Scientist: The target is a predicted transcriptional regulator from Anaerobiospirillum thomasii, possibly just one domain: MDGRLFQRVRQSLGLTAAELAEKLSVSKVYISMIETNKRPVSELQELKIKALLRDAVVNGDDELFRLVFTIRDEHETSKSTLNF

The starting nanobody, numbered sequentially like the target, is: QVQLVESGGGSVQAGGSLRLSCAASGSTSSIIGRGWFRQAPGKEREGVAALNTKSGSTYYADSVKGRFTVSLDNAKNTVYLQMNSLKPEDTALYYCAALVPNTSPLSRNGLIFYWGQGTQVTVSA

Here is the predicted structure of the unmutated complex.
Amino acid sequence: MDGRLFQRVRQSLGLTAAELAEKLSVSKVYISMIETNKRPVSELQELKIKALLRDAVVNGDDELFRLVFTIRDEHETSKSTLNF
Amino acid sequence: QVQLVESGGGSVQAGGSLRLSCAASGSTSSIIGRGWFRQAPGKEREGVAALNTKSGSTYYADSVKGRFTVSLDNAKNTVYLQMNSLKPEDTALYYCAALVPNTSPLSRNGLIFYWGQGTQVTVSA
């Protein structure tokens, strides 16, 4: 998972960077560094955000459902087919 | 485990229609989404249509909106893709997919896609 996909998942969850930082027990600066590709997404943080994504999709979150199924608008260029 | 079997592919002239079917078997009660992907030669696989089985909501790629309809027959565990007003650019290998939450502690992924074998759709000009 790259930082752009990490940010898309956070935004689709409706979370600010500060809110996600709290949920992941990390700093807001660390979230910013991941999302700007200045640091890689750690294996631990990837597992944590994937669990949040799974729980949201299981609960019927339609925006995350579309992301997981890669149903794209014409302006979207995401190429990941997707193990979440 | 979920097994998916597609059928209904074939060749048609532009403007024609086809209906794809995808029967699911195995642990089908755990499925939270059903959908269709396609892959044309030299291109990446793309999502075409999806159905959220919890909400009943449907979603379509912009390229197929108004022409394609996804539906589910729960009694048969079968999802359909009705494809109308077909164009040559719809030519692809079509895959059905099922989305299942992962409960295994051994997996890195919280969600699992199961895939069918694919069915060919060819649209002649």

Colleague: All structures and binding outcomes here are computed, not measured.

Scientist: What does the first step, Ile32Val with Lys54Arg in the binder, do?

Colleague: The predicted effect is positive. In CDR1, the smaller valine still rests against target Val57 and Val58. In CDR2, arginine keeps the positive charge but meets target Gly60 instead of Asn59. These modest shifts don't clearly explain the gain. Both changes enter the parent, our best design so far.

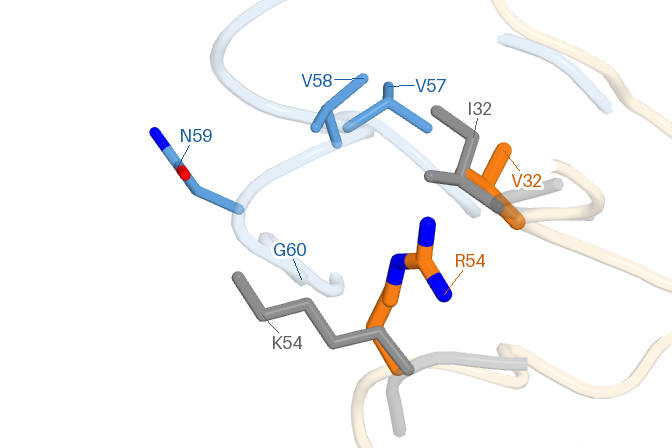
Ile32Val and Lys54Arg near target Val57, Val58, Asn59 and Gly60, with old side chains gray, new ones orange and target residues blue. Throughout, dashed lines are the polar contacts of just the one model drawn; the text follows the consensus of the predictions, so the two can differ.

Scientist: What about Leu51Ala with Leu99Ile?

Colleague: The predicted effect is strongly negative, so the parent stands. Position 51 in CDR2 only grazes target Phe65 either way. Leu99 in CDR3 reaches target Phe65, Val68 and Phe69, while isoleucine retains only Phe69. Branching nearer the backbone may fit that hydrophobic patch poorly.

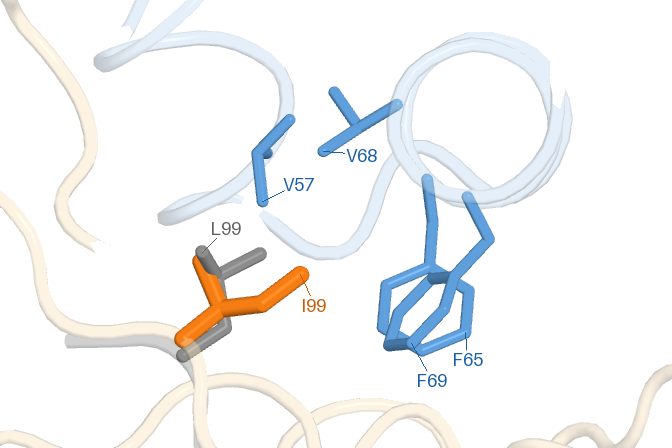
Leu99Ile with target Val57, Phe65, Val68 and Phe69.

Scientist: And Gly110Ala with Leu111Phe, both in CDR3?

Colleague: This pair has a positive predicted effect and is carried forward. Both positions keep their backbone hydrogen bonds to target Phe84. Alanine adds contact with target Lys50, and phenylalanine adds Leu53 and Val68 to leucine's contacts with Arg54, Val57 and Phe84. Fuller packing plausibly outweighs binder Asn109 losing its hydrogen bond to Lys50.

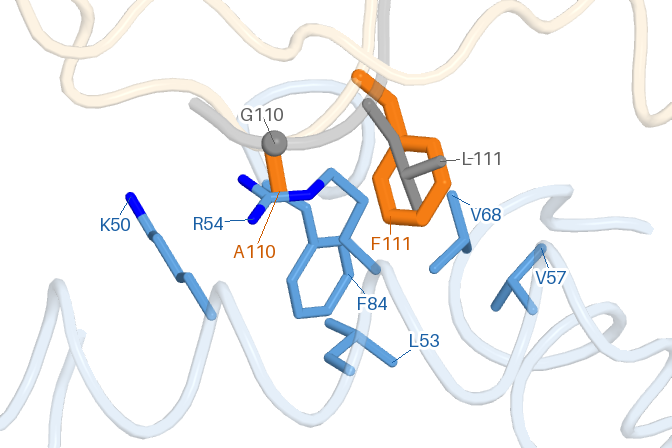
Leu111Phe and Gly110Ala with target Lys50, Leu53, Arg54, Val57, Val68 and Phe84.

Scientist: How does Leu99Ile fare alongside Phe111Asn?

Colleague: Its predicted effect is very negative. No reliable binding arrangement emerges, so there are no new contacts to compare. Both original residues touch hydrophobic target side chains, which a small, polar asparagine would probably cover poorly.

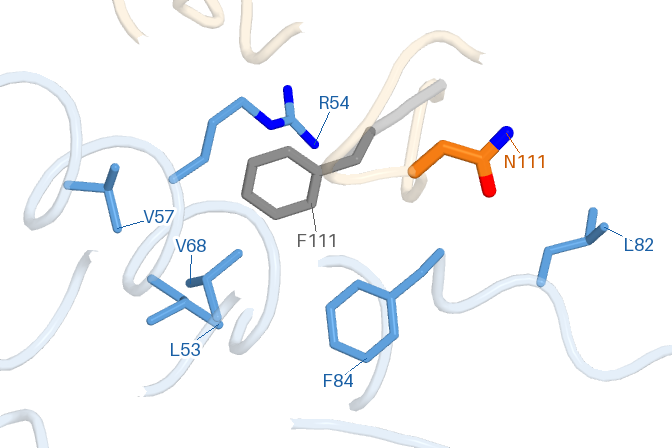
Phe111Asn with target Leu53, Arg54, Val57, Val68, Leu82 and Phe84.

Scientist: Suppose the changes are Asn52Arg and Phe111Leu?

Colleague: Then the predicted effect is sharply negative. In CDR2, arginine replaces asparagine's hydrogen bond to target Asp62 with a salt bridge and also bonds to the backbone of Val57. However, leucine gives up side-chain packing against target Phe84, and binder Val32 loses both its contacts. The added polar bonds apparently cannot compensate.

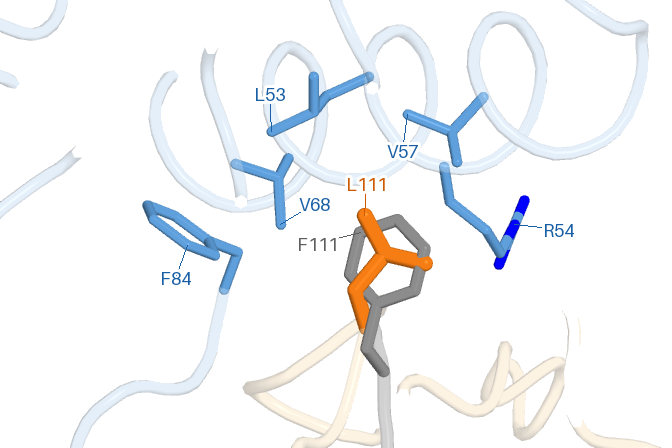
Phe111Leu with target Leu53, Arg54, Val57, Val68 and Phe84.

Scientist: What happens with Asn52His and Pro101Arg?

Colleague: The predicted effect is heavily negative, and the complex cannot be placed with confidence. In the parent, Asn52 bonds to target Asp62, and CDR3's Pro101 lies against target Arg54 and Val58. Histidine might crowd its site, while arginine would remove proline's rigidity and bring like charges together.

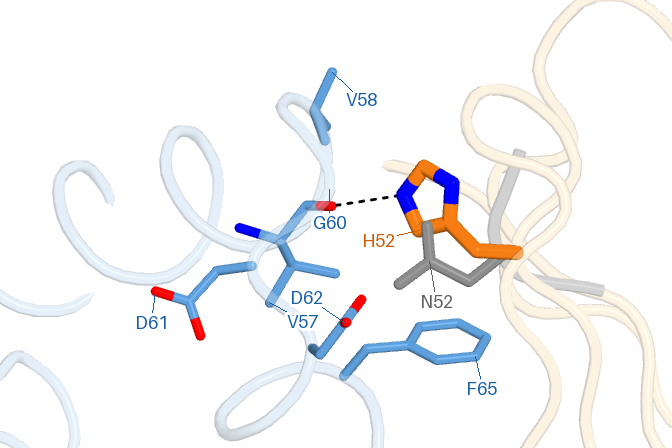
Asn52His with target Val57, Val58, Gly60, Asp61, Asp62 and Phe65.

Scientist: And Arg34Gln together with Ser57Tyr?

Colleague: That gives a negative predicted effect. Position 34 in CDR1 hardly reaches target Phe69 in either form. In CDR2, tyrosine trades serine's hydrogen bond to target Asp62 for packing against Asp62 and Phe65. The binder shifts and its Tyr59 also loses Asp62, suggesting that the ring disrupts this polar cluster.

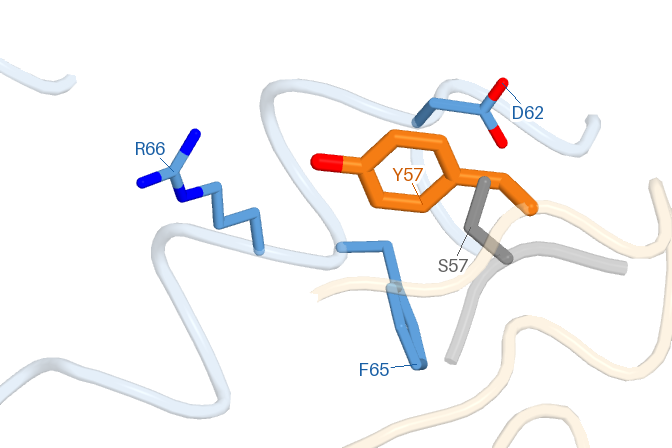
Ser57Tyr with target Asp62, Phe65 and Arg66.

Scientist: What do Asn52Ser and Phe111Trp do?

Colleague: Their predicted effect is severely negative, with no dependable model of the complex. Serine may be too short to reach target Asp62 as asparagine does, and tryptophan too large for phenylalanine's place among target Leu53, Val57 and Val68. Either could be responsible.

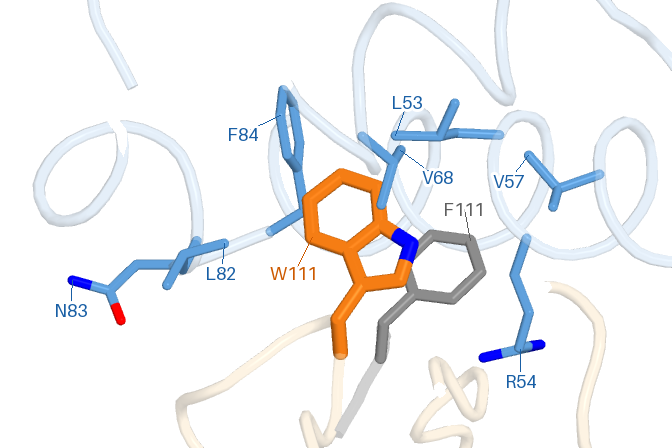
Phe111Trp, with the variant laid onto the parent's pose, beside target Leu53, Arg54, Val57, Val68 and Phe84.

Scientist: How about Leu51Thr with Ser55Val, both in CDR2?

Colleague: Here the predicted effect is negative. Position 51 remains marginal to target Phe65. Valine has no hydroxyl, so it loses serine's hydrogen bond to target Asp62 and touches Gly60 instead, probably a poor exchange beside a carboxylate.

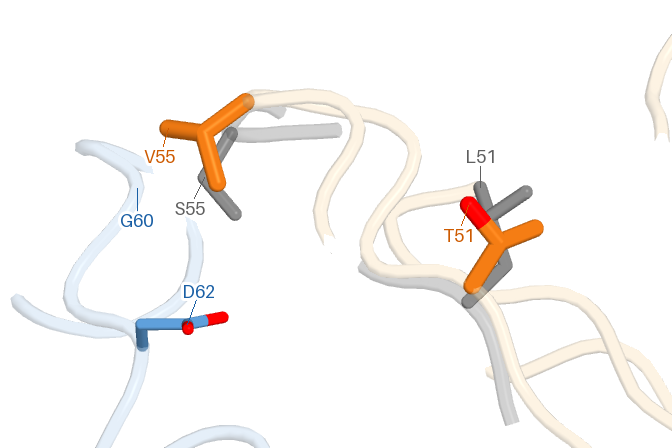
Ser55Val and Leu51Thr with target Gly60 and Asp62.

Scientist: Where do Tyr59Glu and Pro101Phe lead?

Colleague: To a strongly negative predicted effect. In CDR2, glutamate forms a salt bridge with target Arg66, but gives up tyrosine's hydrogen bond to Asp62 and its packing on Asp62 and Phe65. It may also repel Asp62. Phenylalanine keeps proline's partners, target Arg54 and Val58, though it could loosen the loop.

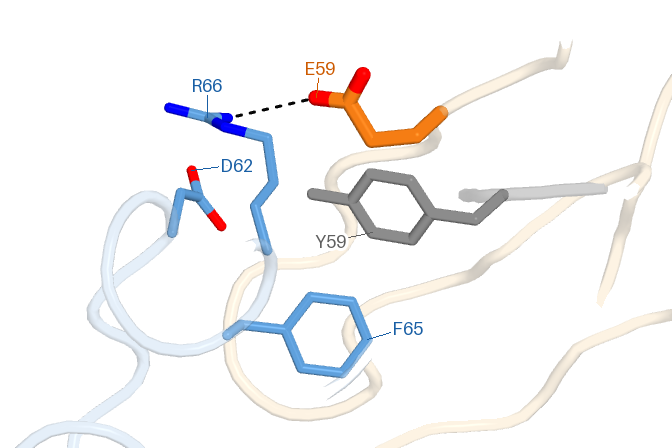
Tyr59Glu with target Asp62, Phe65 and Arg66.

Scientist: What comes of Gly35Phe with Phe113Leu?

Colleague: A large negative predicted effect. Glycine in CDR1 scarcely meets target Phe69, whereas the new ring contacts Phe65, Val68 and Phe69. The binder moves, position 113 in CDR3 leaves target Phe69 for Ser80 and Leu82, and binder Ala50 loses target Phe65 and Ile71. The added bulk may displace existing packing.

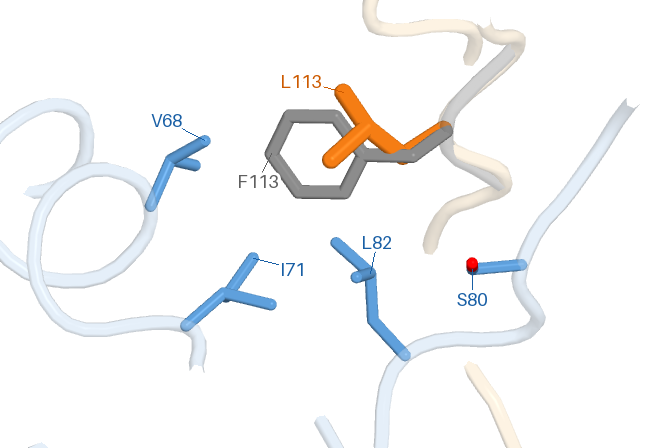
Phe113Leu, with the old binder laid onto the new pose, beside target Val68, Ile71, Ser80 and Leu82.

Scientist: And the step with Arg34Met and Thr103Tyr?

Colleague: The predicted effect is positive, and both join the parent. Position 34 still only brushes target Phe69. Threonine in CDR3 has no consistent partner, but tyrosine lies against target Arg54, which binder Ala110 now touches too. Aromatic rings pair well with arginine, though removing the charge at 34 may also contribute.

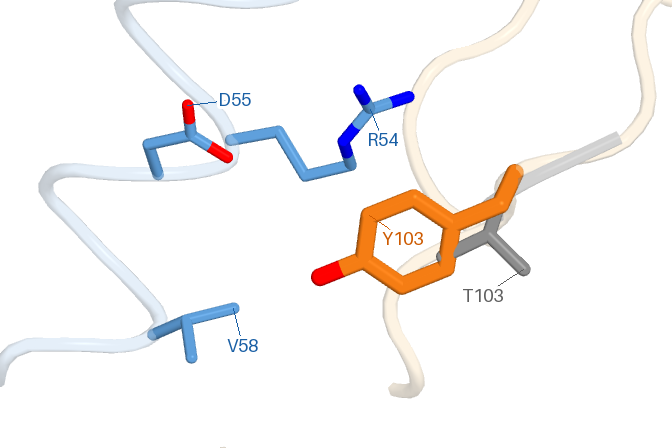
Thr103Tyr with target Arg54, Asp55 and Val58.

Scientist: What about Gly35Pro with Asn109Gly?

Colleague: The predicted effect turns out strongly negative. Proline gains contact with target Phe69, but glycine in CDR3 loses asparagine's contact with Phe84. The binder repositions, pulling its framework Phe37 and CDR2 Ala50 off Phe69. Both changes alter backbone flexibility, which could explain the rearrangement.

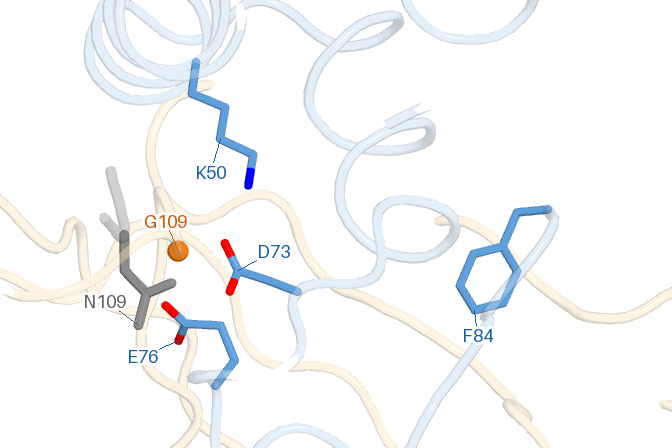
Asn109Gly with target Lys50, Asp73, Glu76 and Phe84.

Scientist: And Leu51Ala paired with Asn109Asp?

Colleague: For these, the predicted effect is very negative. Alanine skims target Phe65 as leucine does, and aspartate keeps asparagine's contact with Phe84, so local contacts explain little. Elsewhere, binder Ala50 loses target Ile71, and Ala110 loses target Arg54. Leu51 might support CDR2 from within.

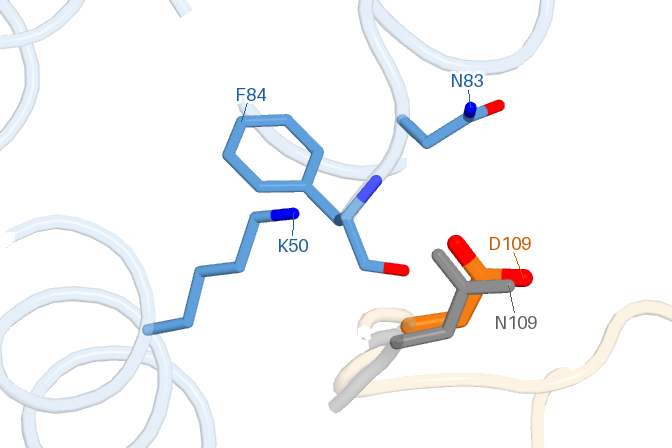
Asn109Asp with target Lys50, Asn83 and Phe84.

Scientist: How do Ser55Asn and Phe111Ile compare with the parent?

Colleague: Their predicted effect is steeply negative. Asparagine preserves the hydrogen bond to target Asp62. Isoleucine keeps the backbone bond to target Phe84 but stops packing against Leu53, Val57 and Phe84, and binder Val32 loses its contacts. That reduced hydrophobic coverage seems the likelier cause.

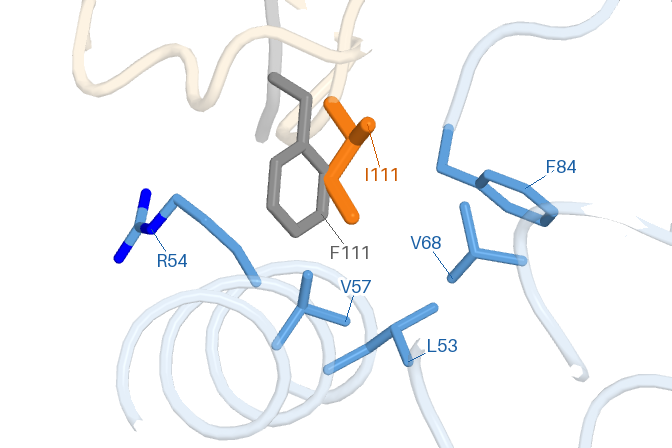
Phe111Ile with target Leu53, Arg54, Val57, Val68 and Phe84.

Scientist: What about Leu51Lys with Asn102Thr?

Colleague: The predicted effect is negative. Position 51 stays at the fringe of target Phe65, and position 102 in CDR3 keeps its backbone hydrogen bond to target Arg54. Binder Ala50 loses target Ile71, and binder Arg54 loses a bond to the backbone of target Val58, so the cost may be indirect.

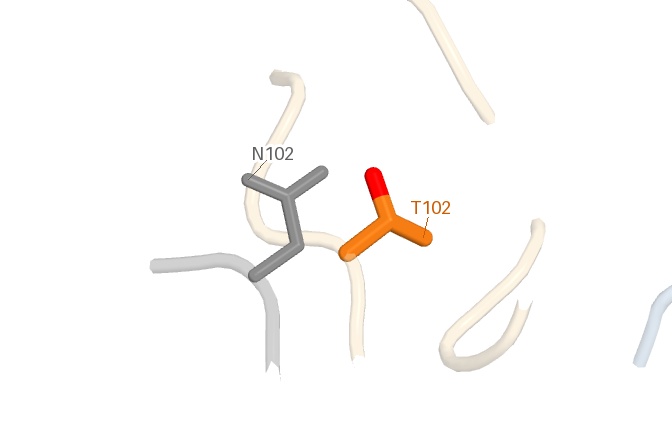
Asn102Thr, with no target residue close enough to be drawn.

Scientist: Which design is best overall?

Colleague: The one carrying Ile32Val, Arg34Met, Lys54Arg, Thr103Tyr, Gly110Ala and Leu111Phe. Its predicted binding is far better than the start's, with a confidently modelled interface: QVQLVESGGGSVQAGGSLRLSCAASGSTSSIVGMGWFRQAPGKEREGVAALNTRSGSTYYADSVKGRFTVSLDNAKNTVYLQMNSLKPEDTALYYCAALVPNYSPLSRNAFIFYWGQGTQVTVSA

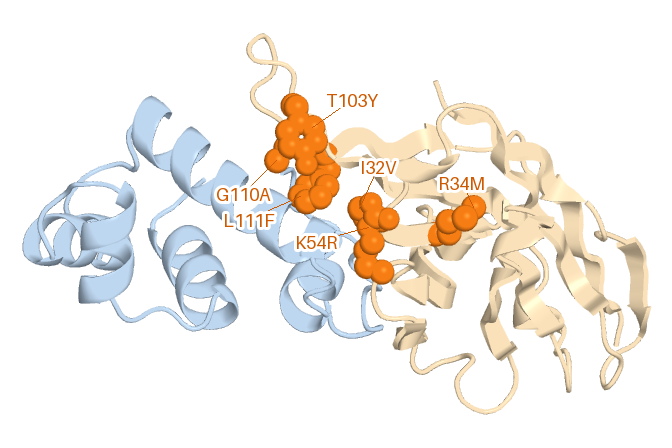
The final complex, with the target pale blue, the binder pale orange and side chains that differ from the start as orange spheres.

Scientist: So what does this target want from a binder?

Colleague: The predictions favor hydrophobic coverage of its helical face and neighboring loop. Binder Phe111 sits among target Leu53, Arg54, Val57, Val68 and Phe84, while Phe37, Ala50, Leu99 and Phe113 surround target Phe69. Binder Val32 covers target Val57 and Val58. Backbone bonds from positions 110 and 111 hold target Phe84, and Pro101 and Tyr103 pack against target Arg54.

They also favor neutral hydrogen-bond donors around target Asp62, supplied by binder Asn52, Ser55, Ser57 and Tyr59.

Every step changes two residues, so individual blame is uncertain. Still, the predictions argue against smaller, polar or larger replacements for Phe111, isoleucine at 99, adding a side chain at Gly35, and replacing Leu51, Asn52, Pro101 or Asn109. They also discourage trading away hydrogen bonds to target Asp62, even for a salt bridge.